A tyrosine on a strand of the target sits amid the site this binder addresses, offering a ring to pack against and a hydroxyl to hydrogen bond with. The target is a peptidase C-terminal archaeal/bacterial domain-containing protein from Nostoc, and the binder is an 84-residue minibinder. Every structure and binding outcome here comes from computation rather than experiment.

Target sequence: MNGQILQASLKNGDRTLPNNSYFHTYVFEGKAGQQITIEMDSQQIDPQLYLLLPSKERLITQNDDISPNNFNARLTVTLPENGVYYLLANTFEAGESGSYSLRAVVSHK

Starting binder: MTEKEREALERILELLKAMLKIGGPGPIVIMPKKERTDSIVELLESIAKNFVSYYDEDGTLVFFFQASEEELKEIIEKIEKILQ

The two are predicted to dock like this:
């Protein structure tokens, strides 16, 4: 993967989830059978990822269960349906702010 | 413009409008090799002032718009004009 990496920041003034973490929502159209891997990395926040299918009000998956000292979040899934997906990028604890990087890898199986 | 290209722009337009409604960074456009043409890629690069993009090993384009709300509205207007 020779990908460029999206750089972004969670900050005071961003919207919050019910647990009071700041979050960003990314939207994309996916097709059933696509395998995606999303990685969110930071040196400033403890990242967390959720993938939702809002048309069905369904959580599809969340970041892999990795060691508690890992400051990256990774989410890998084979998409179950065609549709518009929401990717939520937030933090493990309330009020965390700082920069993060985000990248996506898509394979067509 | 081919019919495939028109259909691709229409899907991208829907994503941009959805992104505008929910607020946040710009959408991620995923375009498999067989749905992708050089003309659509060049168009996306020309209308997005800021973006990050790359090809994965299957030749799929992953394109992140990095756009403010104002920039999203401008991009939407440009695509709508093209689709007229």
């Amino acid at each position: 993967m020779n990908g460029q990496i999206l750089q972004a920041s969670l900050k005071n003034g961003d919207r919050t989830l019910p647990n009071n973490s700041y979050f960003h929502t990314y939207v994309f159209e996916g097709k059933a059978g696509q395998q995606i891997t999303i990685e969110m990395d930071s040196q400033q926040i403890d990242p967390q990822l959720y993938l939702l299918l809002p048309s069905k009000e369904r959580l599809i998956t969340q970041n892999d269960d990795i060691s508690p000292n890992n400051f990256n979040a990774r989410l890998t899934v084979t998409l179950p349906e065609n549709g518009v997906y929401y990717l939520l990028a937030n933090t493990f604890e309330a009020g965390e702010s700082g920069s993060y990087s985000l990248r996506a890898v898509v394979s067509h199986k | 413009m081919t019919e495939k290209e028109r259909e691709a722009l229409e899907r991208i337009l829907e994503l941009l409008k959805a992104m505008l409604k929910i607020g946040g960074p710009g959408p991620i456009v995923i375009m498999p090799k067989k749905e992708r043409t050089d003309s659509i890629v060049e168009l996306l690069e020309s209308i997005a002032k800021n973006f990050v993009s790359y090809y994965d090993e299957d030749g799929t384009l992953v394109f992140f718009f990095q756009a403010s709300e104002e920039e999203l509205k401008e991009i939407i207007e440009k695509i709508e004009k093209i689709l007229q």

The tyrosine is target Y26. At the start, the binder's first strand lies against it and pairs with the backbone of target V27. The first helix covers target V27 and F28, the second strand follows target Q4 to L6, and the third also touches L6.

## Round 1: R11Y and I22R

The R11Y, I22R variant shows greatly reduced predicted binding. In the first helix, R11 forms a salt bridge with target E29, and I22 rests on target T25 and Y86. The mutations remove a charge from the former site and add one to a packing position. Either could hurt, but the variant cannot be placed reliably, and the starting design remains the incumbent.

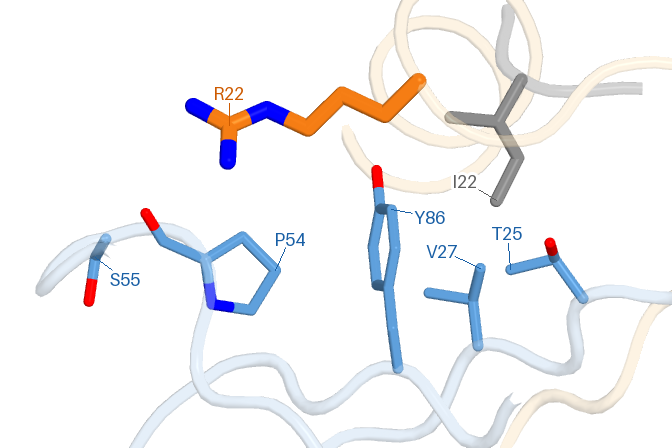
I22R near target T25, V27 and Y86, with the old side chain gray, the new one orange and target residues blue. Dashes in these pictures mark polar contacts in a single prediction; some don't hold up in repeat predictions, and the text doesn't count them.

## Round 2: V52I and F64I

With V52I and F64I, the modelled interaction loses strength against the incumbent. Binder V52 lies along target Q4, I5 and L6, and binder F64 also meets L6. Extra bulk at 52 may crowd that stretch, though without a dependable pose this cannot be separated from the loss of the ring at 64.

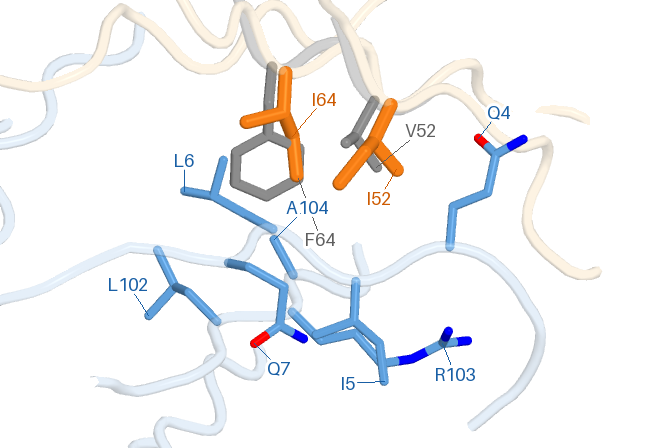
V52I and F64I with target Q4, I5, L6 and L102.

## Round 3: R11E, G26S and S53Y

According to the prediction, the R11E, G26S, S53Y variant binds far worse than the incumbent, and it finds no clear placement. R11E puts an acid where the binder had paired with target E29, inviting repulsion. Binder G26 only grazes target Y26, and binder S53 uses its backbone to bond to target Q4. Larger side chains could disturb either strand, so the cause stays open.

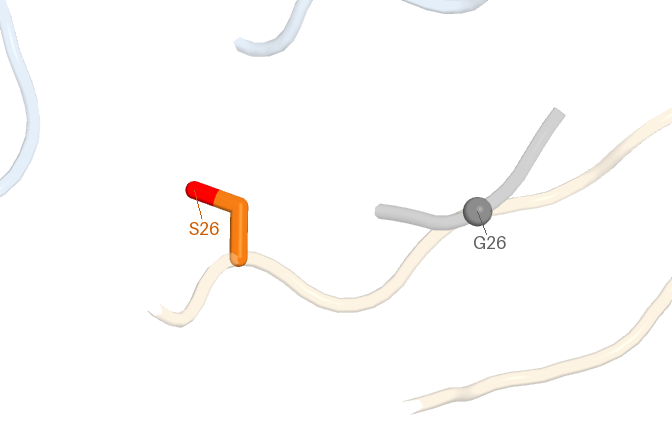
G26S, with the variant laid onto the earlier design's pose and no target residue near enough to draw.

## Round 4: G23H, P25Y and Y54W

As for G23H, P25Y and Y54W, the binder is predicted to bind about as well as before. H23 hydrogen bonds to target R15, while Y25 reaches target A8 and pairs with the backbone of target T25. However, W54 lacks the tyrosine's bond to the target A104 backbone, and binder I22 loses its bond to target R15. Gains and losses may cancel, and nothing is carried forward.

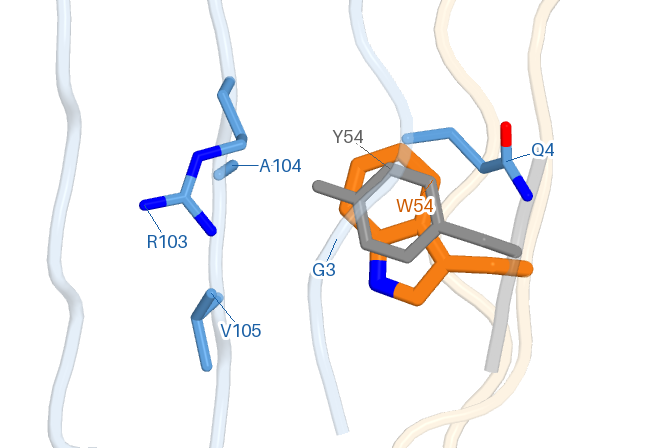
Y54W beside target G3, Q4 and A104.

## Round 5: P25D and V62I

P25D and V62I together yield a tighter predicted binder and become part of the incumbent. Proline has no backbone NH to donate. Aspartate does, and D25 makes a backbone hydrogen bond with target T25, plus a salt bridge with target R15. Binder G26 now pairs with target V27 too. Meanwhile I62 packs against target V106, which valine scarcely reached. Both the longer pairing and the fuller packing plausibly help.

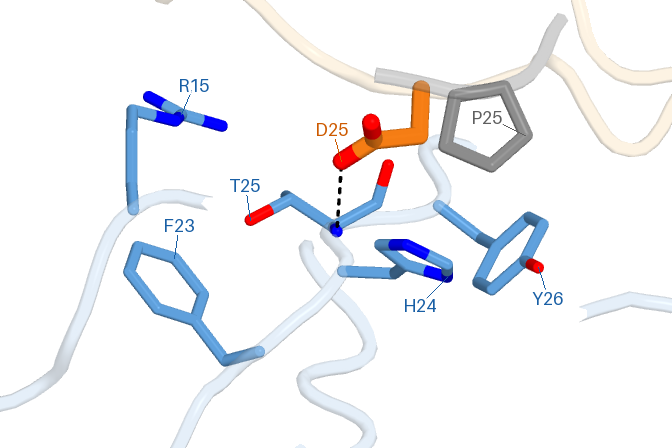
P25D among target R15, H24, T25 and Y26.

## Round 6: V52A

According to the prediction, V52A makes the binder better at holding the target, and it is kept. Alanine still touches target Q4, I5 and L6, and new backbone bonds join binder S53 to target G3 and binder G26 to target T25. This mutation stands alone, so the credit is its own. The likely explanation is that a smaller side chain lets the backbones settle into better hydrogen-bonding geometry.

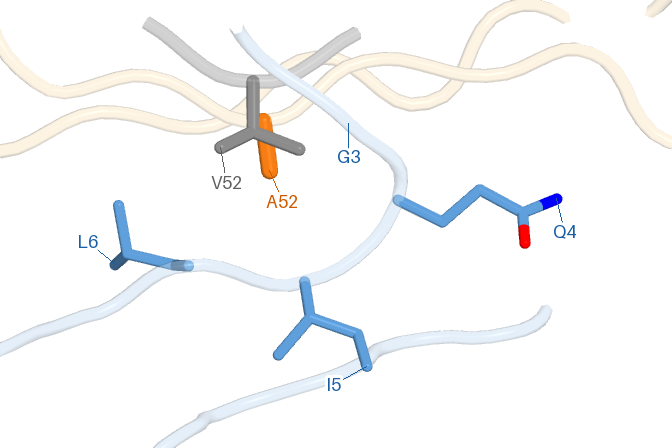
V52A against target G3, Q4, I5 and L6.

## Round 7: F51M

The F51M variant shows reduced predicted binding and is dropped. The phenylalanine, on the second strand, lies against target N2, whereas methionine only brushes target G3. A broad, rigid ring probably supports the target's N-terminal loop better than a flexible chain does.

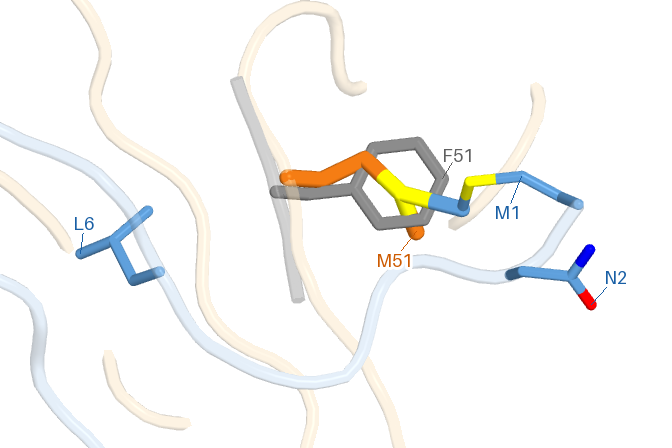
F51M near target M1, N2 and L6.

## Round 8: I28T and I62V

With I28T and I62V, the computed interaction loses a great deal of strength, and no convincing pose emerges. Binder I28 packs against target Y26 and F28 while its backbone pairs with target V27. Threonine brings a hydroxyl into that hydrophobic setting, and I62V shortens the side chain that meets target V106. Both probably cost nonpolar packing.

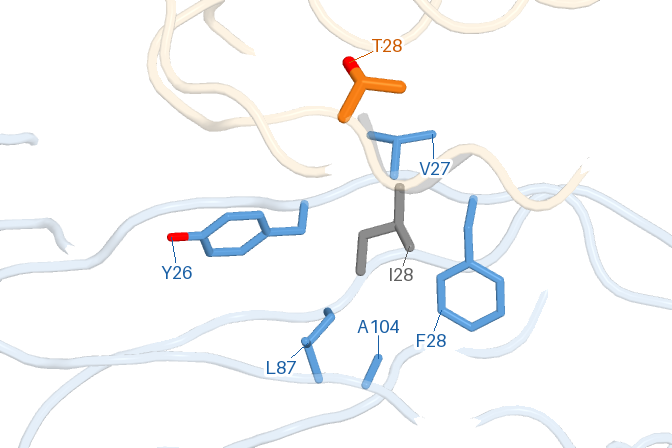
I28T with target Y26, V27, F28 and L87.

## Round 9: R11E, I28L and N50H

The R11E, I28L, N50H variant is predicted to bind far worse than the incumbent. By now binder R11 hardly contacts target E29, though an acid there could still be repelled. Leucine changes the branching against target Y26 and F28, and histidine replaces an asparagine bonded to the target Q7 backbone. The variant's pose is too uncertain to single out a cause.

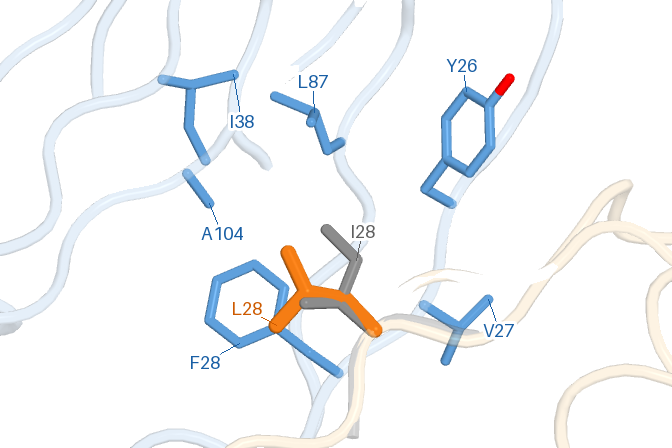
I28L with target Y26, F28, I38 and L87.

## Round 10: D58E and F64I

As for D58E and F64I, the binder ends up with better predicted binding, and both are carried forward. The longer E58 packs against target H108, which aspartate only skimmed. At 64, a ring on target L6, L102 and R103 gives way to an isoleucine on target Y26 and R103. F64I also appeared in the losing pair of round 2, so its partner or the background evidently matters, and neither round isolates it.

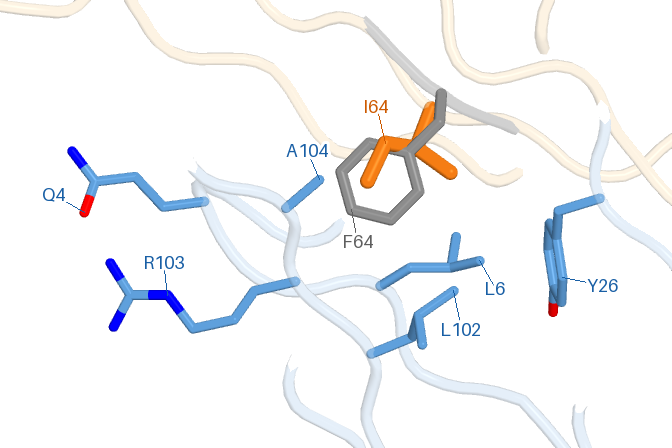
F64I among target L6, Y26, L102 and R103.

## Round 11: G24I, D25Q and I28V

G24I, D25Q and I28V yield a much looser predicted binder, with no trustworthy pose. Binder G24 sits lightly by target R15 and T25, just before D25 bonds to the T25 backbone. A bulky, branched residue could distort that loop, while valine at 28 offers less surface to target Y26 and F28. The contribution of glutamine is unknown.

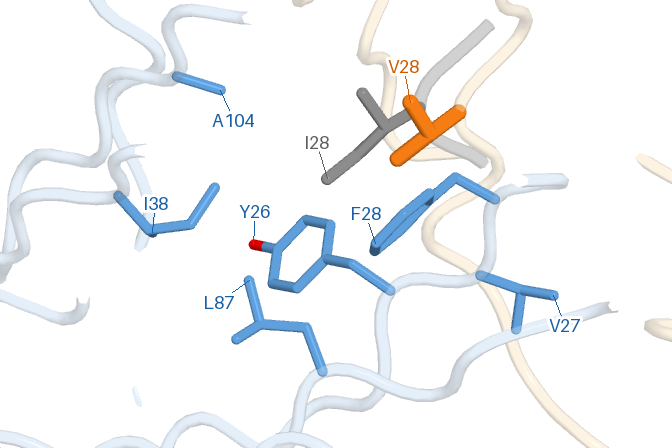
I28V beside target Y26, V27 and F28.

## Round 12: I28N and K49P

According to the prediction, I28N and K49P make the binder far worse at holding the target, and its position becomes uncertain. Asparagine puts a polar amide where isoleucine met the target's aromatic Y26 and F28. Binder K49 has no consistent target contact, but proline could bend the approach to the second strand, so it cannot be assumed harmless.

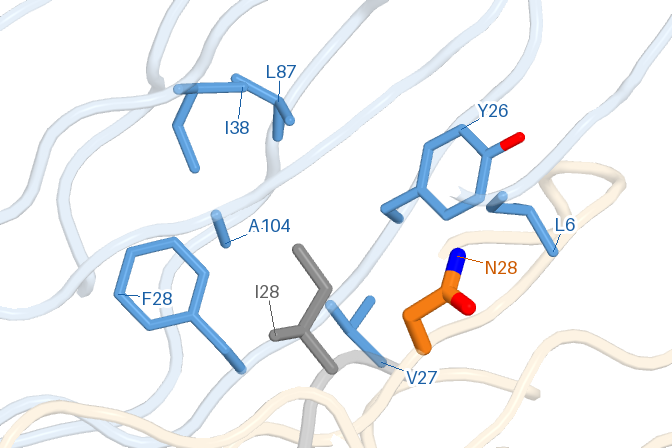
I28N, with the variant laid onto the earlier design's pose, near target Y26, V27 and F28.

## Round 13: G24A, P27A and E74K

The G24A, P27A, E74K variant shows improved predicted binding and becomes the incumbent. A24 sets its methyl against target T25. A27 has only glancing contacts, though removing proline may relax the first strand, and K74 makes no lasting contact. Elsewhere, binder T60 bonds to target H108 and I64 reaches target L102, while binder I28 and I30 lose their packing on target Y26 and F28, respectively. The interface seems to readjust, and the credit belongs to the set.

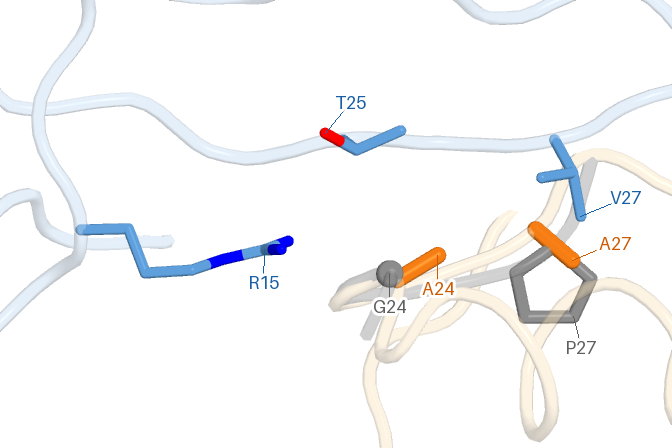
G24A and P27A with target R15, T25 and V27.

## Round 14: D25Y

With D25Y, the modelled interaction keeps roughly the strength of the incumbent, and aspartate stays. Tyrosine preserves the backbone pairing with target T25 and adds packing on target A8 and Y26. It gives up aspartate's further bond to T25, however, and binder Q66 loses its hydrogen bonds to target H24 and Y26. This looks like an even exchange of polar contacts for packing.

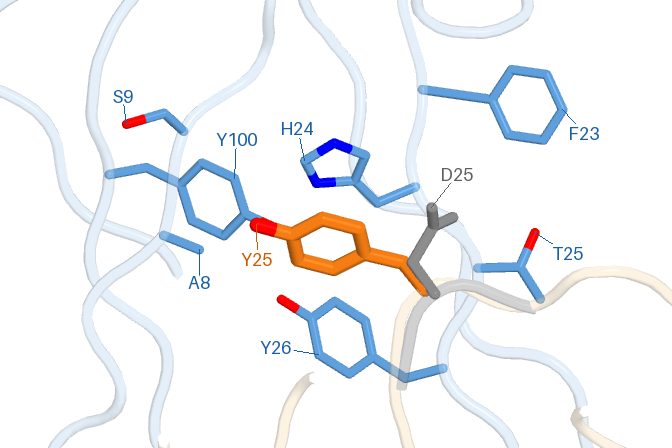
D25Y among target A8, H24, T25 and Y26.

## Round 15: L15F, M19W and A27V

According to the prediction, the L15F, M19W, A27V variant binds far worse than the incumbent. Binder L15 covers target V27 and F28, but F15 lies on target E29 instead, leaving those residues to W19. Valine at binder position 27 remains marginal. Binder T60 and Q66 lose their bonds to target H108 and Y26, suggesting that the large helix side chains shift the binder as a whole.

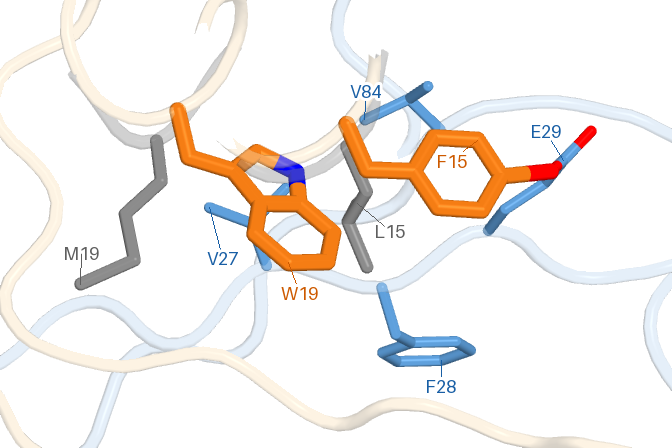
L15F and M19W by target V27, F28, E29 and V84.

## Round 16: I28L, I30L and A52Q

As for I28L, I30L and A52Q, the binder is expected to bind worse. All three retain their target partners, and L28 even adds target Y26, so the local contacts do not explain the decline. The visible losses lie elsewhere: binder Y54 leaves target Q4, and binder T60 no longer bonds to target H108.

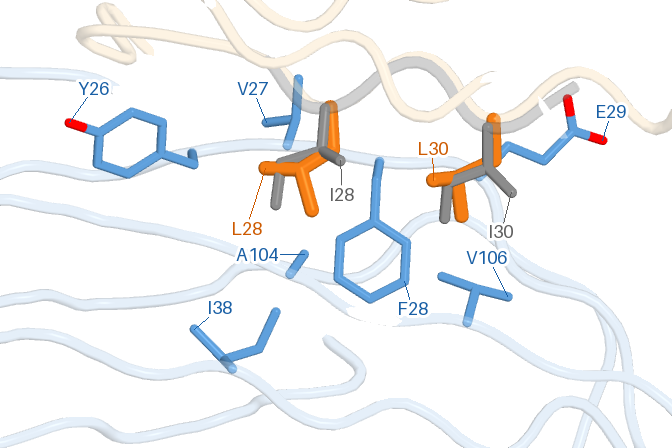
I28L and I30L with target Y26, F28 and V106.

## Round 17: A52V and I62R

A52V and I62R, applied together, yield a far looser binder in the prediction. Valine touches the same residues as alanine but reverses the helpful mutation of round 6. R62 packs on target A104 instead of V106, bringing a charge to a nonpolar patch, probably at a desolvation cost. The bonds from binder N50 to target Q7 and binder T60 to target H108 also disappear.

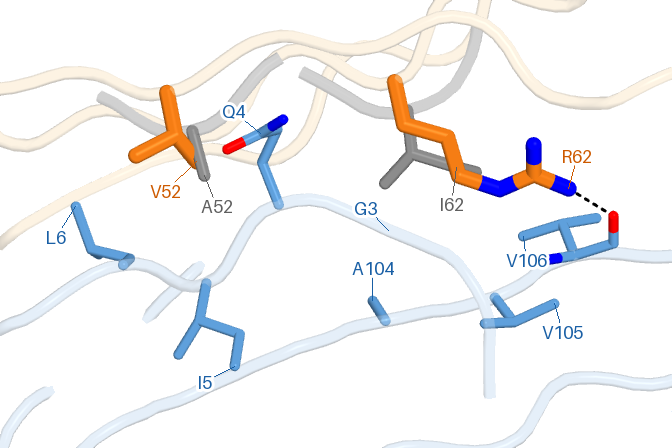
A52V and I62R with target Q4, L6, A104 and V106.

## Round 18: D25M and F65V

According to the prediction, D25M and F65V leave the binder about as good at holding the target, and neither is adopted. M25 keeps the contact with target H24 and the backbone pairing with target T25, although aspartate's additional bond goes. Binder position 65 is peripheral with either side chain. As in round 14, the backbone at 25 seems to matter more than its substituent.

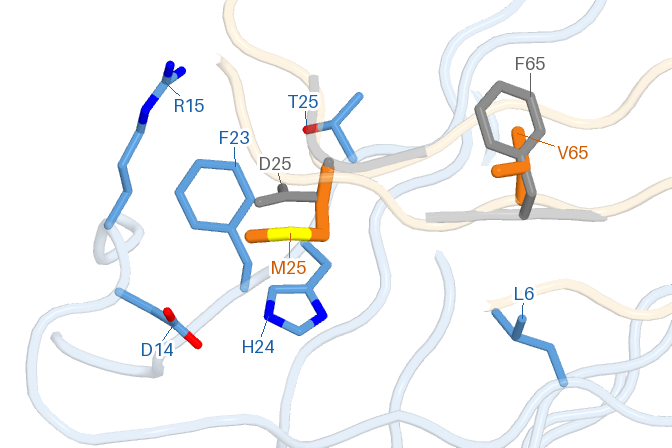
D25M and F65V near target L6, R15, H24 and T25.

## The resulting design

The best design is the incumbent from round 13, which is predicted to bind far better than the start and has a confidently modelled interface. It carries G24A, D25 in place of proline, P27A, V52A, D58E, V62I, F64I and E74K.

Final binder: MTEKEREALERILELLKAMLKIGADGAIVIMPKKERTDSIVELLESIAKNFASYYDEEGTLIFIFQASEEELKKIIEKIEKILQ

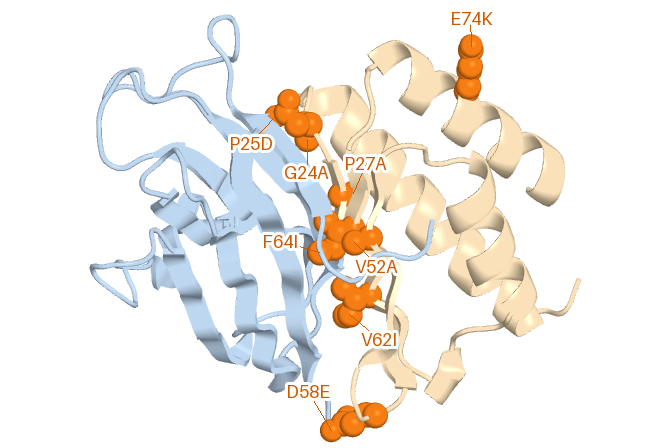
The whole final complex, with the target pale blue, the binder pale orange and side chains that differ from the start as orange spheres.

## What this target wants

The predictions favor a binder that pairs backbones in two places: binder residues 25, 26 and 28 with target T25 and V27, and binder S53 with target G3. Aspartate, tyrosine and methionine all serve at 25, where proline lacks the pairing. Alanine is favored over valine at 52, and alanines at 24 and 27 belong to a successful combination.

Around these bonds, the predictions favor medium-sized hydrophobic side chains: binder L15 and M19 over target V27, I28 on target F28, I30 and I62 on target V106, and I64 among target L6, Y26 and L102. Phenylalanine does better than methionine at 51. Polar residues complete the interface, with binder N50, T60 and Q66 bonding to target Q7, H108 and the H24 and Y26 pair, respectively.

Above all, the predictions argue for keeping isoleucine at 28, since every variant replacing it fares worse, although each carries other mutations too. With the same caveat, they disfavor large aromatics at 15 and 19, arginine at 22 or 62, and an acid at 11 near target E29.